The target, a DUF2147 domain-containing protein from Neptunitalea chrysea: MKLKYIVGVVIMMLSFKLSAQQTQPNMAQKLIGTWVSEDDTKLKLVIGNTTYSEYYDGELLETFGYMIGPQCGDETDFNAQFLKSTDASGQEFCYELYGADANGSGVLSMRYLGNGKIFVYNKQ

The starting design, an 88-residue minibinder: MKEEFRKRAEEVAKGFSDPLLFYIERLAEKLAKNPDPEKLKELFELAKEKGAEEDFEEFEEEYEEGGDPYELYLLIALGIYEIKFRRR

Folding the sequences together gives this model.
Amino acid sequence: MKLKYIVGVVIMMLSFKLSAQQTQPNMAQKLIGTWVSEDDTKLKLVIGNTTYSEYYDGELLETFGYMIGPQCGDETDFNAQFLKSTDASGQEFCYELYGADANGSGVLSMRYLGNGKIFVYNKQ
Amino acid sequence: MKEEFRKRAEEVAKGFSDPLLFYIERLAEKLAKNPDPEKLKELFELAKEKGAEEDFEEFEEEYEEGGDPYELYLLIALGIYEIKFRRR
Repeated sequence: MKLKYIVGVVIMMLSFKLSAQQTQPNMAQKLIGTWVSEDDTKLKLVIGNTTYSEYYDGELLETFGYMIGPQCGDETDFNAQFLKSTDASGQEFCYELYGADANGSGVLSMRYLGNGKIFVYNKQ
Repeated sequence: MKEEFRKRAEEVAKGFSDPLLFYIERLAEKLAKNPDPEKLKELFELAKEKGAEEDFEEFEEEYEEGGDPYELYLLIALGIYEIKFRRR
């Protein structure tokens, strides 16, 4: 493989890695932690690398798997970040992420696609 | 669905915060779309622990008569979680 062709392939691979880091790793890292609902401080999210758990008044309600990407349900938008939540039975619940700790804000906000409600959390 | 149960569900729902009500509604949606006998048993055992077994007895009759599964599961979940989290 010629040097020019190798450089072109490397640039393409770097562009793919940079795009992935910008859209998923940054948001994914900022999501990790404990978040308290702004509307009810007894409701907490504990978000890990591949799962999150919902607690109410210290009691576990449910644990979901999750993925971040440009598609969830019937929605596809490469300019958006969707949180695809999956329960133990394989049912999906879709949220659009508006922000996670943007500029050190300590705020997580997202919209449930099923009904359009917006949920806001503050980092514990 | 019996009007008495519907009115009670509406009253109980007004007492929940939006995020907790959302969890309850999502649970009802899950069970209506993909009935889970083990989850139903879990909810029934919780009702027995909290002294609400009588409310749960009518669930099976309404379900067998072809009532709307979402409304039935929502009624049950609202009642159980009202006892569990609001009265504690």

The site lies mostly on the target's strands, where aromatic residues (Tyr56, Phe64, Phe93, Tyr95, Tyr112, Phe119) mix with acidic ones (Glu54, Glu59, Glu62, Asp87), and an adjoining loop adds Asp39 and Asp40. The binder meets it mainly with helix 2 and the end of helix 5. All structures and effects on binding here are computed, not measured. Each trial makes substitutions in the template, the best binder so far.

What do Pro19→Ala, Phe22→Asn and Lys30→Ala do to helix 2?

Prediction: The design ranks far better and becomes the template. Ala19 packs on the target's Leu43 and forms a backbone hydrogen bond to its Asp39, plausibly using the amide hydrogen that proline lacks. Asn22 gives up some aromatic packing but hydrogen-bonds to the target's Tyr95 and Asn115. Ala30 trades salt bridges with the target's Glu62 and Asp87 for packing on Gln91. The trial cannot apportion the credit.

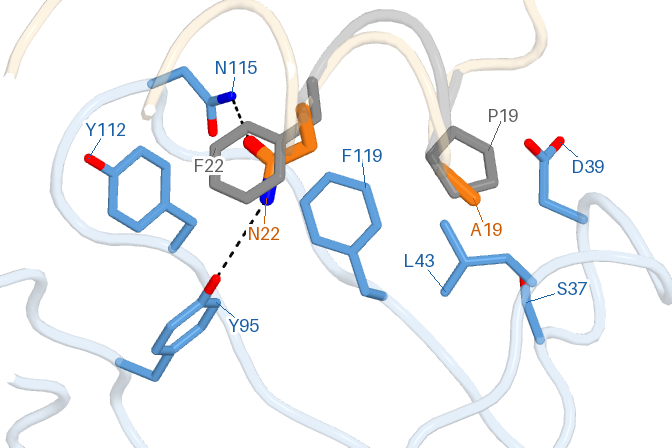
Pro19→Ala and Phe22→Asn near the target's Asp39, Leu43, Tyr95 and Asn115, with old side chains gray, new ones orange and target residues blue. Here and below, any dashes link polar atoms that lie close in one sampled model; a bond that most other predictions lack is treated as absent in the text.

How do Leu20→Met, Asn22→Tyr and Tyr23→Lys fare?

Prediction: Together they are strongly deleterious. Met20 reaches the target's Leu61 as well as Tyr56, and Tyr22 packs among its aromatics but loses the bond to Asn115. Lys23 forms a salt bridge with the target's Glu54, yet abandons Leu61, Glu62 and Phe64, which the tyrosine covered. A charge pair may be poor compensation for that broad contact.

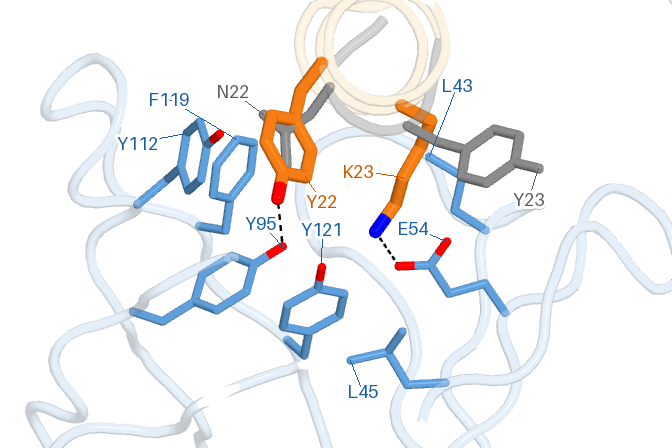
Tyr23→Lys and Asn22→Tyr with the target's Glu54, Tyr95, Tyr112 and Phe119.

What about Asn22→Phe, Ala30→Lys and Glu42→Lys?

Prediction: This variant ranks far worse. Phe22 packs on the target's Tyr112 and Phe119 but cannot make asparagine's hydrogen bonds, while Lys30 regains its acidic partners and position 42 stays off the interface. With Ala19 still present, the result suggests that the earlier gain owed something to position 22, position 30 or both.

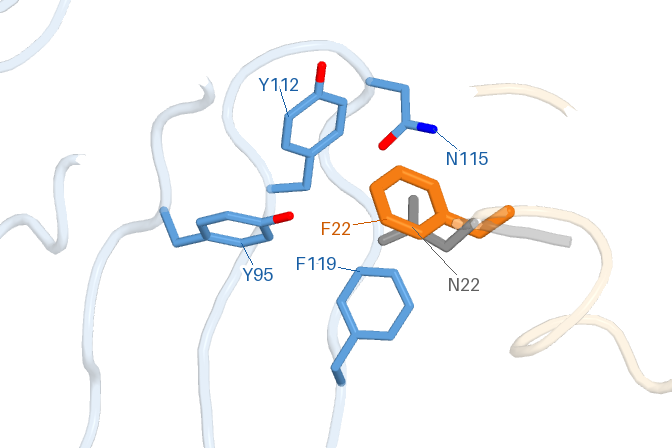
Asn22→Phe beside the target's Tyr95, Tyr112, Asn115 and Phe119.

What does Ala30→Lys do alone?

Prediction: It is deleterious. Lys30 forms salt bridges with the target's Glu62 and Asp87, but the binder's Lys39 loses Glu62, Asn22 loses its bond to the target's Tyr95, and Tyr23 comes off Phe64. The long side chain seems to buy its charge pairs at the expense of contacts elsewhere.

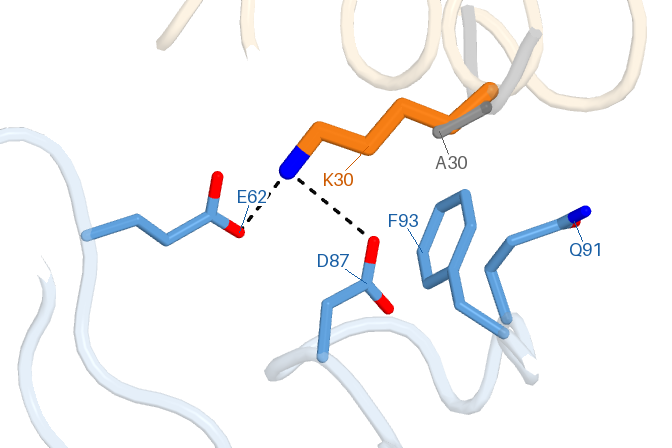
Ala30→Lys with the target's Glu62, Asp87, Gln91 and Phe93.

What happens with Arg26→Asn?

Prediction: The design ranks far worse, and the binder shifts on the target. Arg26 forms a salt bridge with the target's Glu54, hydrogen-bonds to Tyr95 and packs on Phe93 and Tyr112. Asparagine, short and uncharged, makes no lasting contact, and the binder's Asn22 and Glu29 also lose hydrogen bonds.

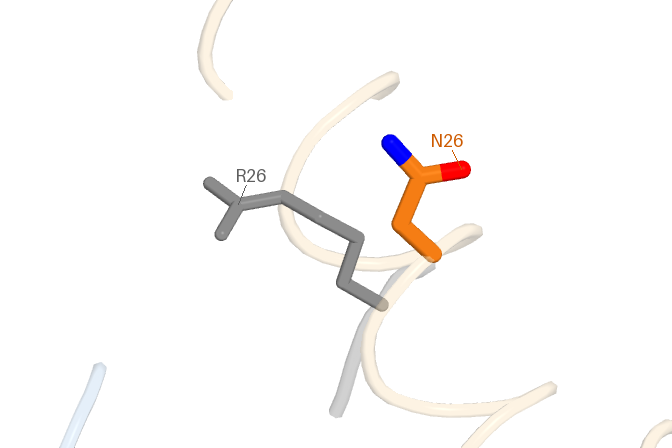
Arg26→Asn, with the old binder laid onto the new pose and no target residue near enough to draw.

How does Ala30→Lys behave alongside Lys39→Ala and Leu75→Phe?

Prediction: The combination is damaging. Lys30 pairs with the target's Glu62 and Asp87, Ala39 leaves the interface, and position 75 stays clear of it. The binder's Asn22 and Tyr23 again lose the target's Tyr95 and Phe64, so competition between lysines is unlikely to be the whole problem.

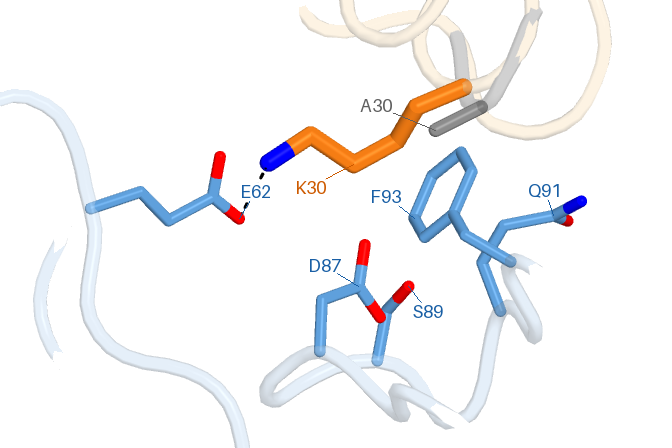
Ala30→Lys near the target's Glu62, Asp87 and Gln91.

What is the effect of Arg26→Leu?

Prediction: It is severely damaging, and the binder can no longer be placed with confidence. Leucine could in principle pack on aromatic rings, but it lacks the reach, charge and hydrogen-bond donors that arginine offers the target's Glu54 and Tyr95.

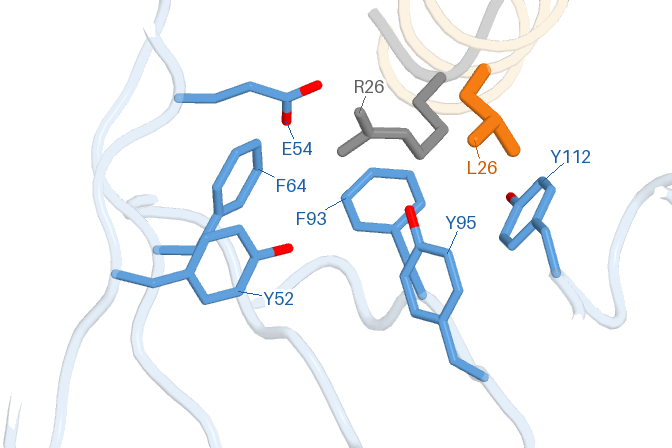
Arg26→Leu laid onto the template's pose, among the target's Glu54, Phe93, Tyr95 and Tyr112.

What about Ser17→Lys and Phe85→Asn, at the edges of the interface?

Prediction: The pair ranks worse. Lys17 lies against the target's Asp39 and Asp40, but forms no salt bridge and loses serine's hydrogen bond to Asp40. Asn85 only grazes the target's Tyr56, where phenylalanine covered both Tyr56 and Leu61. Either loss could matter.

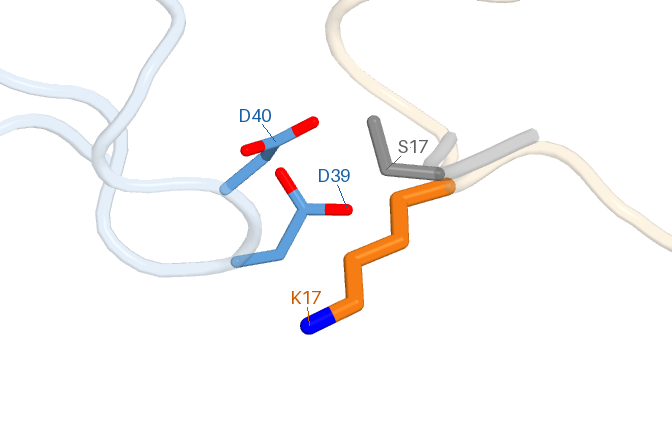
Ser17→Lys beside the target's Asp39 and Asp40.

How do Asp18→Asn and Arg26→Tyr fare?

Prediction: They are strongly deleterious, leaving no reliable pose. Asn18 would remove a negative charge near the target's Asp39, but also the salt bridge to its Lys117. Tyr26 cannot replace arginine's charge pairing with the target's Glu54. Given the other results at position 26, losing arginine may be explanation enough.

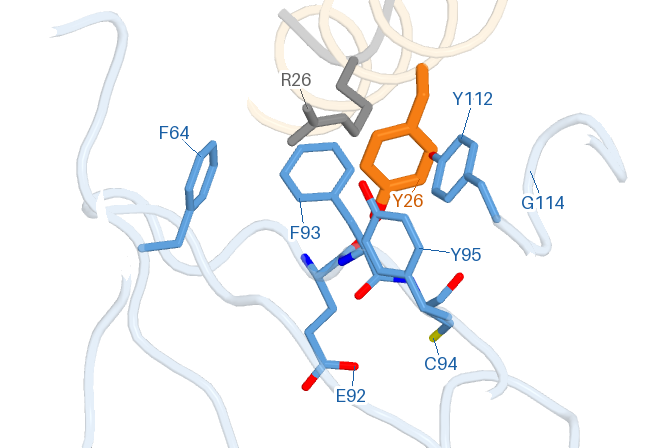
Arg26→Tyr laid onto the template's pose, near the target's Phe64, Phe93, Tyr95 and Tyr112.

What comes of Asn22→Phe with Phe85→Tyr?

Prediction: This design ranks worse. Phe22 packs on the target's Tyr95, Tyr112 and Phe119 in place of asparagine's hydrogen bonds. Tyr85 gains a hydrogen bond to the target's Glu59 but leaves Leu61. The binder's Asp18 and Tyr23 lose contacts too, hinting that bulkier residues disturb the fit of helix 2.

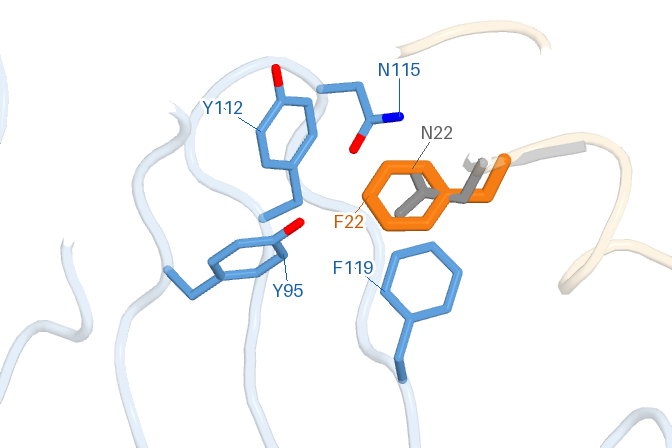
Asn22→Phe against the target's Tyr95, Tyr112, Asn115 and Phe119.

What do Asn22→Glu, Tyr23→Asp and Tyr81→Asn do?

Prediction: The set is highly damaging, with no dependable placement of the binder. It adds negative charge facing an already acidic surface and removes rings that packed on the target's Leu61. Repulsion and lost packing probably both contribute.

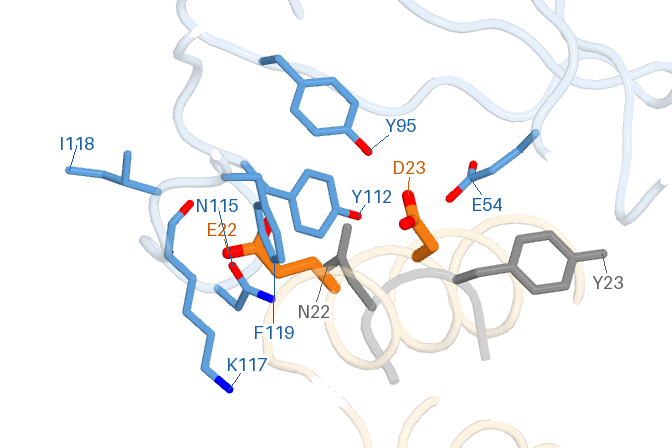
Tyr23→Asp and Asn22→Glu laid onto the template's pose, with the target's Glu54, Tyr95, Asn115 and Phe119.

And Tyr23→His with Ala30→Leu and Lys84→Leu?

Prediction: These rank far worse, and the pose is uncertain. Histidine has less reach than tyrosine toward the target's Leu61 and Glu62, Leu30 adds bulk beside its Gln91, and Leu84 cannot form lysine's salt bridge with its Glu59. Their effects cannot be separated.

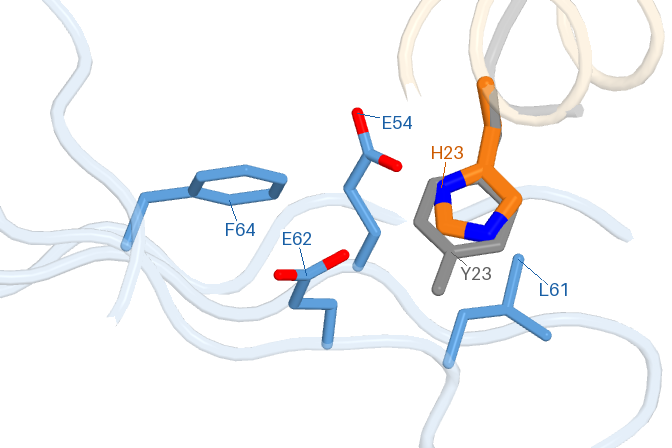
Tyr23→His with the target's Glu54, Leu61, Glu62 and Phe64.

What happens with Ala19→Gly and Tyr23→Phe?

Prediction: The pair is strongly deleterious, and no trustworthy pose emerges. Glycine removes the methyl group that rests on the target's Leu43 and tends to loosen helices. Phenylalanine keeps the ring but lacks the hydroxyl for hydrogen bonding to the target's Glu62 and Leu61 backbone. Either small deletion might be responsible.

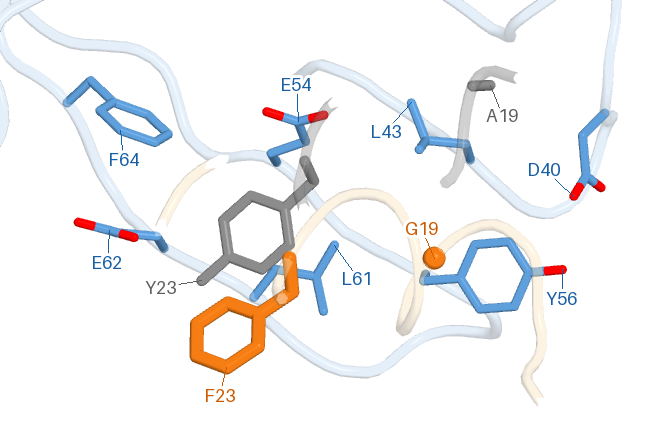
Tyr23→Phe and Ala19→Gly laid onto the template's pose, near the target's Leu43, Leu61, Glu62 and Phe64.

How about Ala19→Tyr and Lys39→Ser?

Prediction: The variant ranks far worse and has no convincing docked position. Ala19 sits close against the target's Asp39 and Leu43, where a tyrosine may not fit. The binder's Ser39 also cannot keep lysine's salt bridge with the target's Glu62.

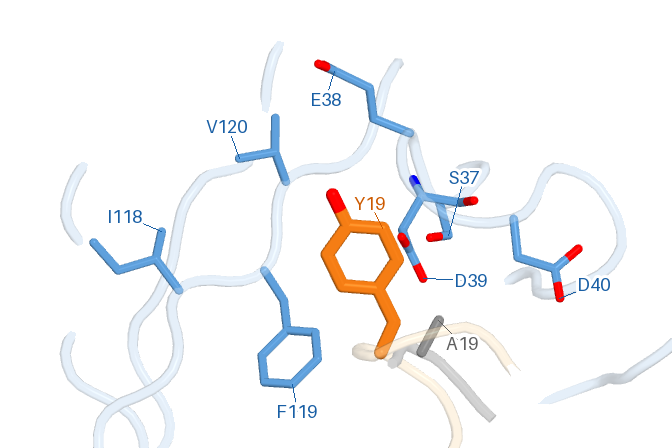
Ala19→Tyr laid onto the template's pose, by the target's Ser37, Asp39, Asp40 and Phe119.

What do Ala30→Lys and Lys39→Ala do with Leu75 left in place?

Prediction: They are deleterious. As before, Lys30 pairs with the target's Glu62 and Asp87 while the binder's Asn22 and Tyr23 lose Tyr95 and Phe64. The pattern therefore does not require Phe75, and Lys30 is the common factor.

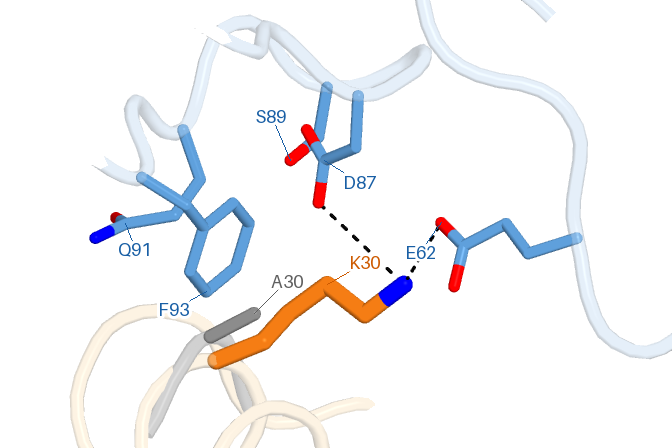
Ala30→Lys with the target's Glu62, Asp87, Ser89 and Gln91.

What is the result of Leu20→Glu and Glu25→Arg?

Prediction: It ranks far worse, without a credible pose. Leu20 packs on the target's Tyr56, whereas Glu25 only brushes its Asn115. Putting a charge into the hydrophobic contact is the likelier cause, though neither substitution is tested alone.

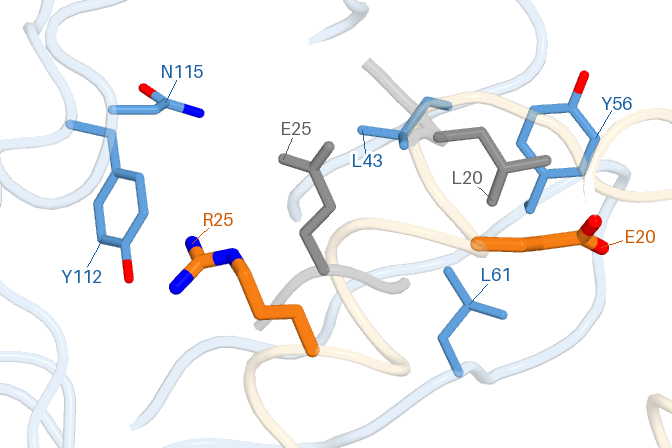
Leu20→Glu and Glu25→Arg laid onto the template's pose, with the target's Tyr56, Leu61, Tyr112 and Asn115.

What about Val12→Ile in helix 1 and Ile83→Arg in helix 5?

Prediction: The pair is beneficial, and both substitutions enter the template. Neither position makes steady contact with the target before or after, so the contacts do not explain the gain. An effect on the binder's own fold is possible.

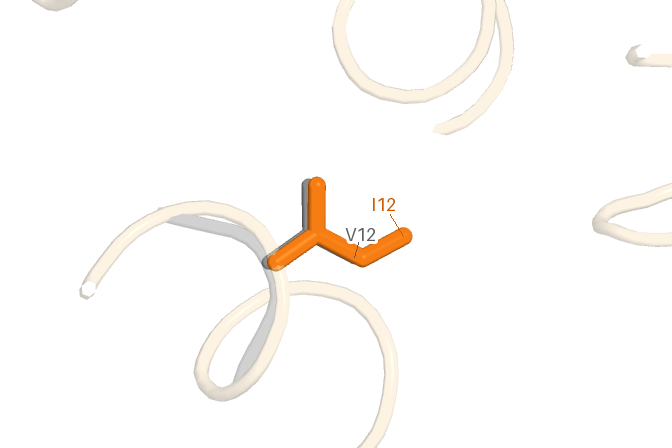
Val12→Ile, with no target residue close enough to draw.

What does Gly79→Val do in helix 5?

Prediction: It is advantageous and is carried forward. Val79 stays off the interface, but the binder's Glu29 now packs on the target's Tyr112, and its Asp36 on Ser89. Replacing a flexible glycine may firm up the helical bundle and subtly adjust how it sits.

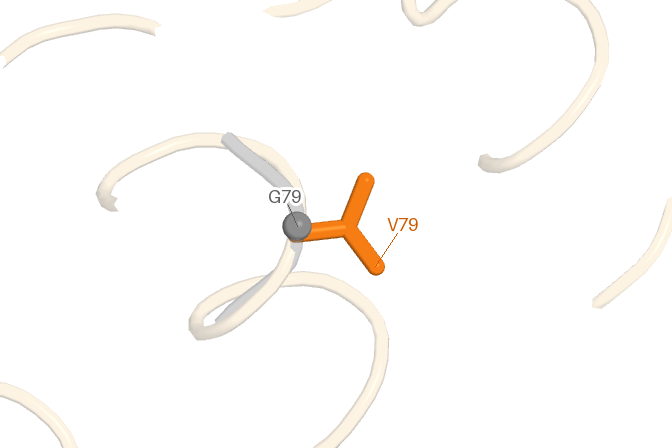
Gly79→Val, with no target residue within drawing range.

The best design carries Val12→Ile, Pro19→Ala, Phe22→Asn, Lys30→Ala, Gly79→Val and Ile83→Arg. It ranks far better than the start and has a confidently predicted interface.

Its sequence: MKEEFRKRAEEIAKGFSDALLNYIERLAEALAKNPDPEKLKELFELAKEKGAEEDFEEFEEEYEEGGDPYELYLLIALVIYERKFRRR

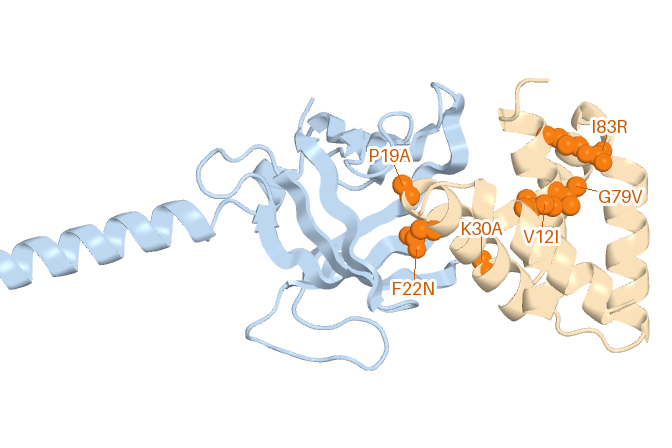
The final complex, with the target pale blue, the binder pale orange and side chains that differ from the start as orange spheres.

For this target, the predictions favor a helix that answers both the aromatic and the acidic character of the site. The clearest preference is the binder's Arg26, which reaches the target's Glu54 while lying against Phe93 and Tyr112. Tyr23 offers a ring for the target's Leu61 and Phe64 and a hydroxyl for Glu62, and Asn22 supplies compact hydrogen bonding to its Tyr95 and Asn115. Alanine suits positions 19 and 30. Except at 26 and 30, these preferences rest on combined substitutions.

Around that core, the favored design keeps Leu20 and Phe85 on the target's Tyr56 and Leu61 patch, Ser17 and Asp18 at its acidic loop, and Lys39 and Lys84 opposite its Glu62 and Glu59. Positions off the interface, such as 79, are also worth exploring. The predictions argue against replacing Arg26 or Tyr23, putting bulk at 19 or 22, adding acids at 20, 22 or 23, and using lysine at 30, whose salt bridges come with losses elsewhere.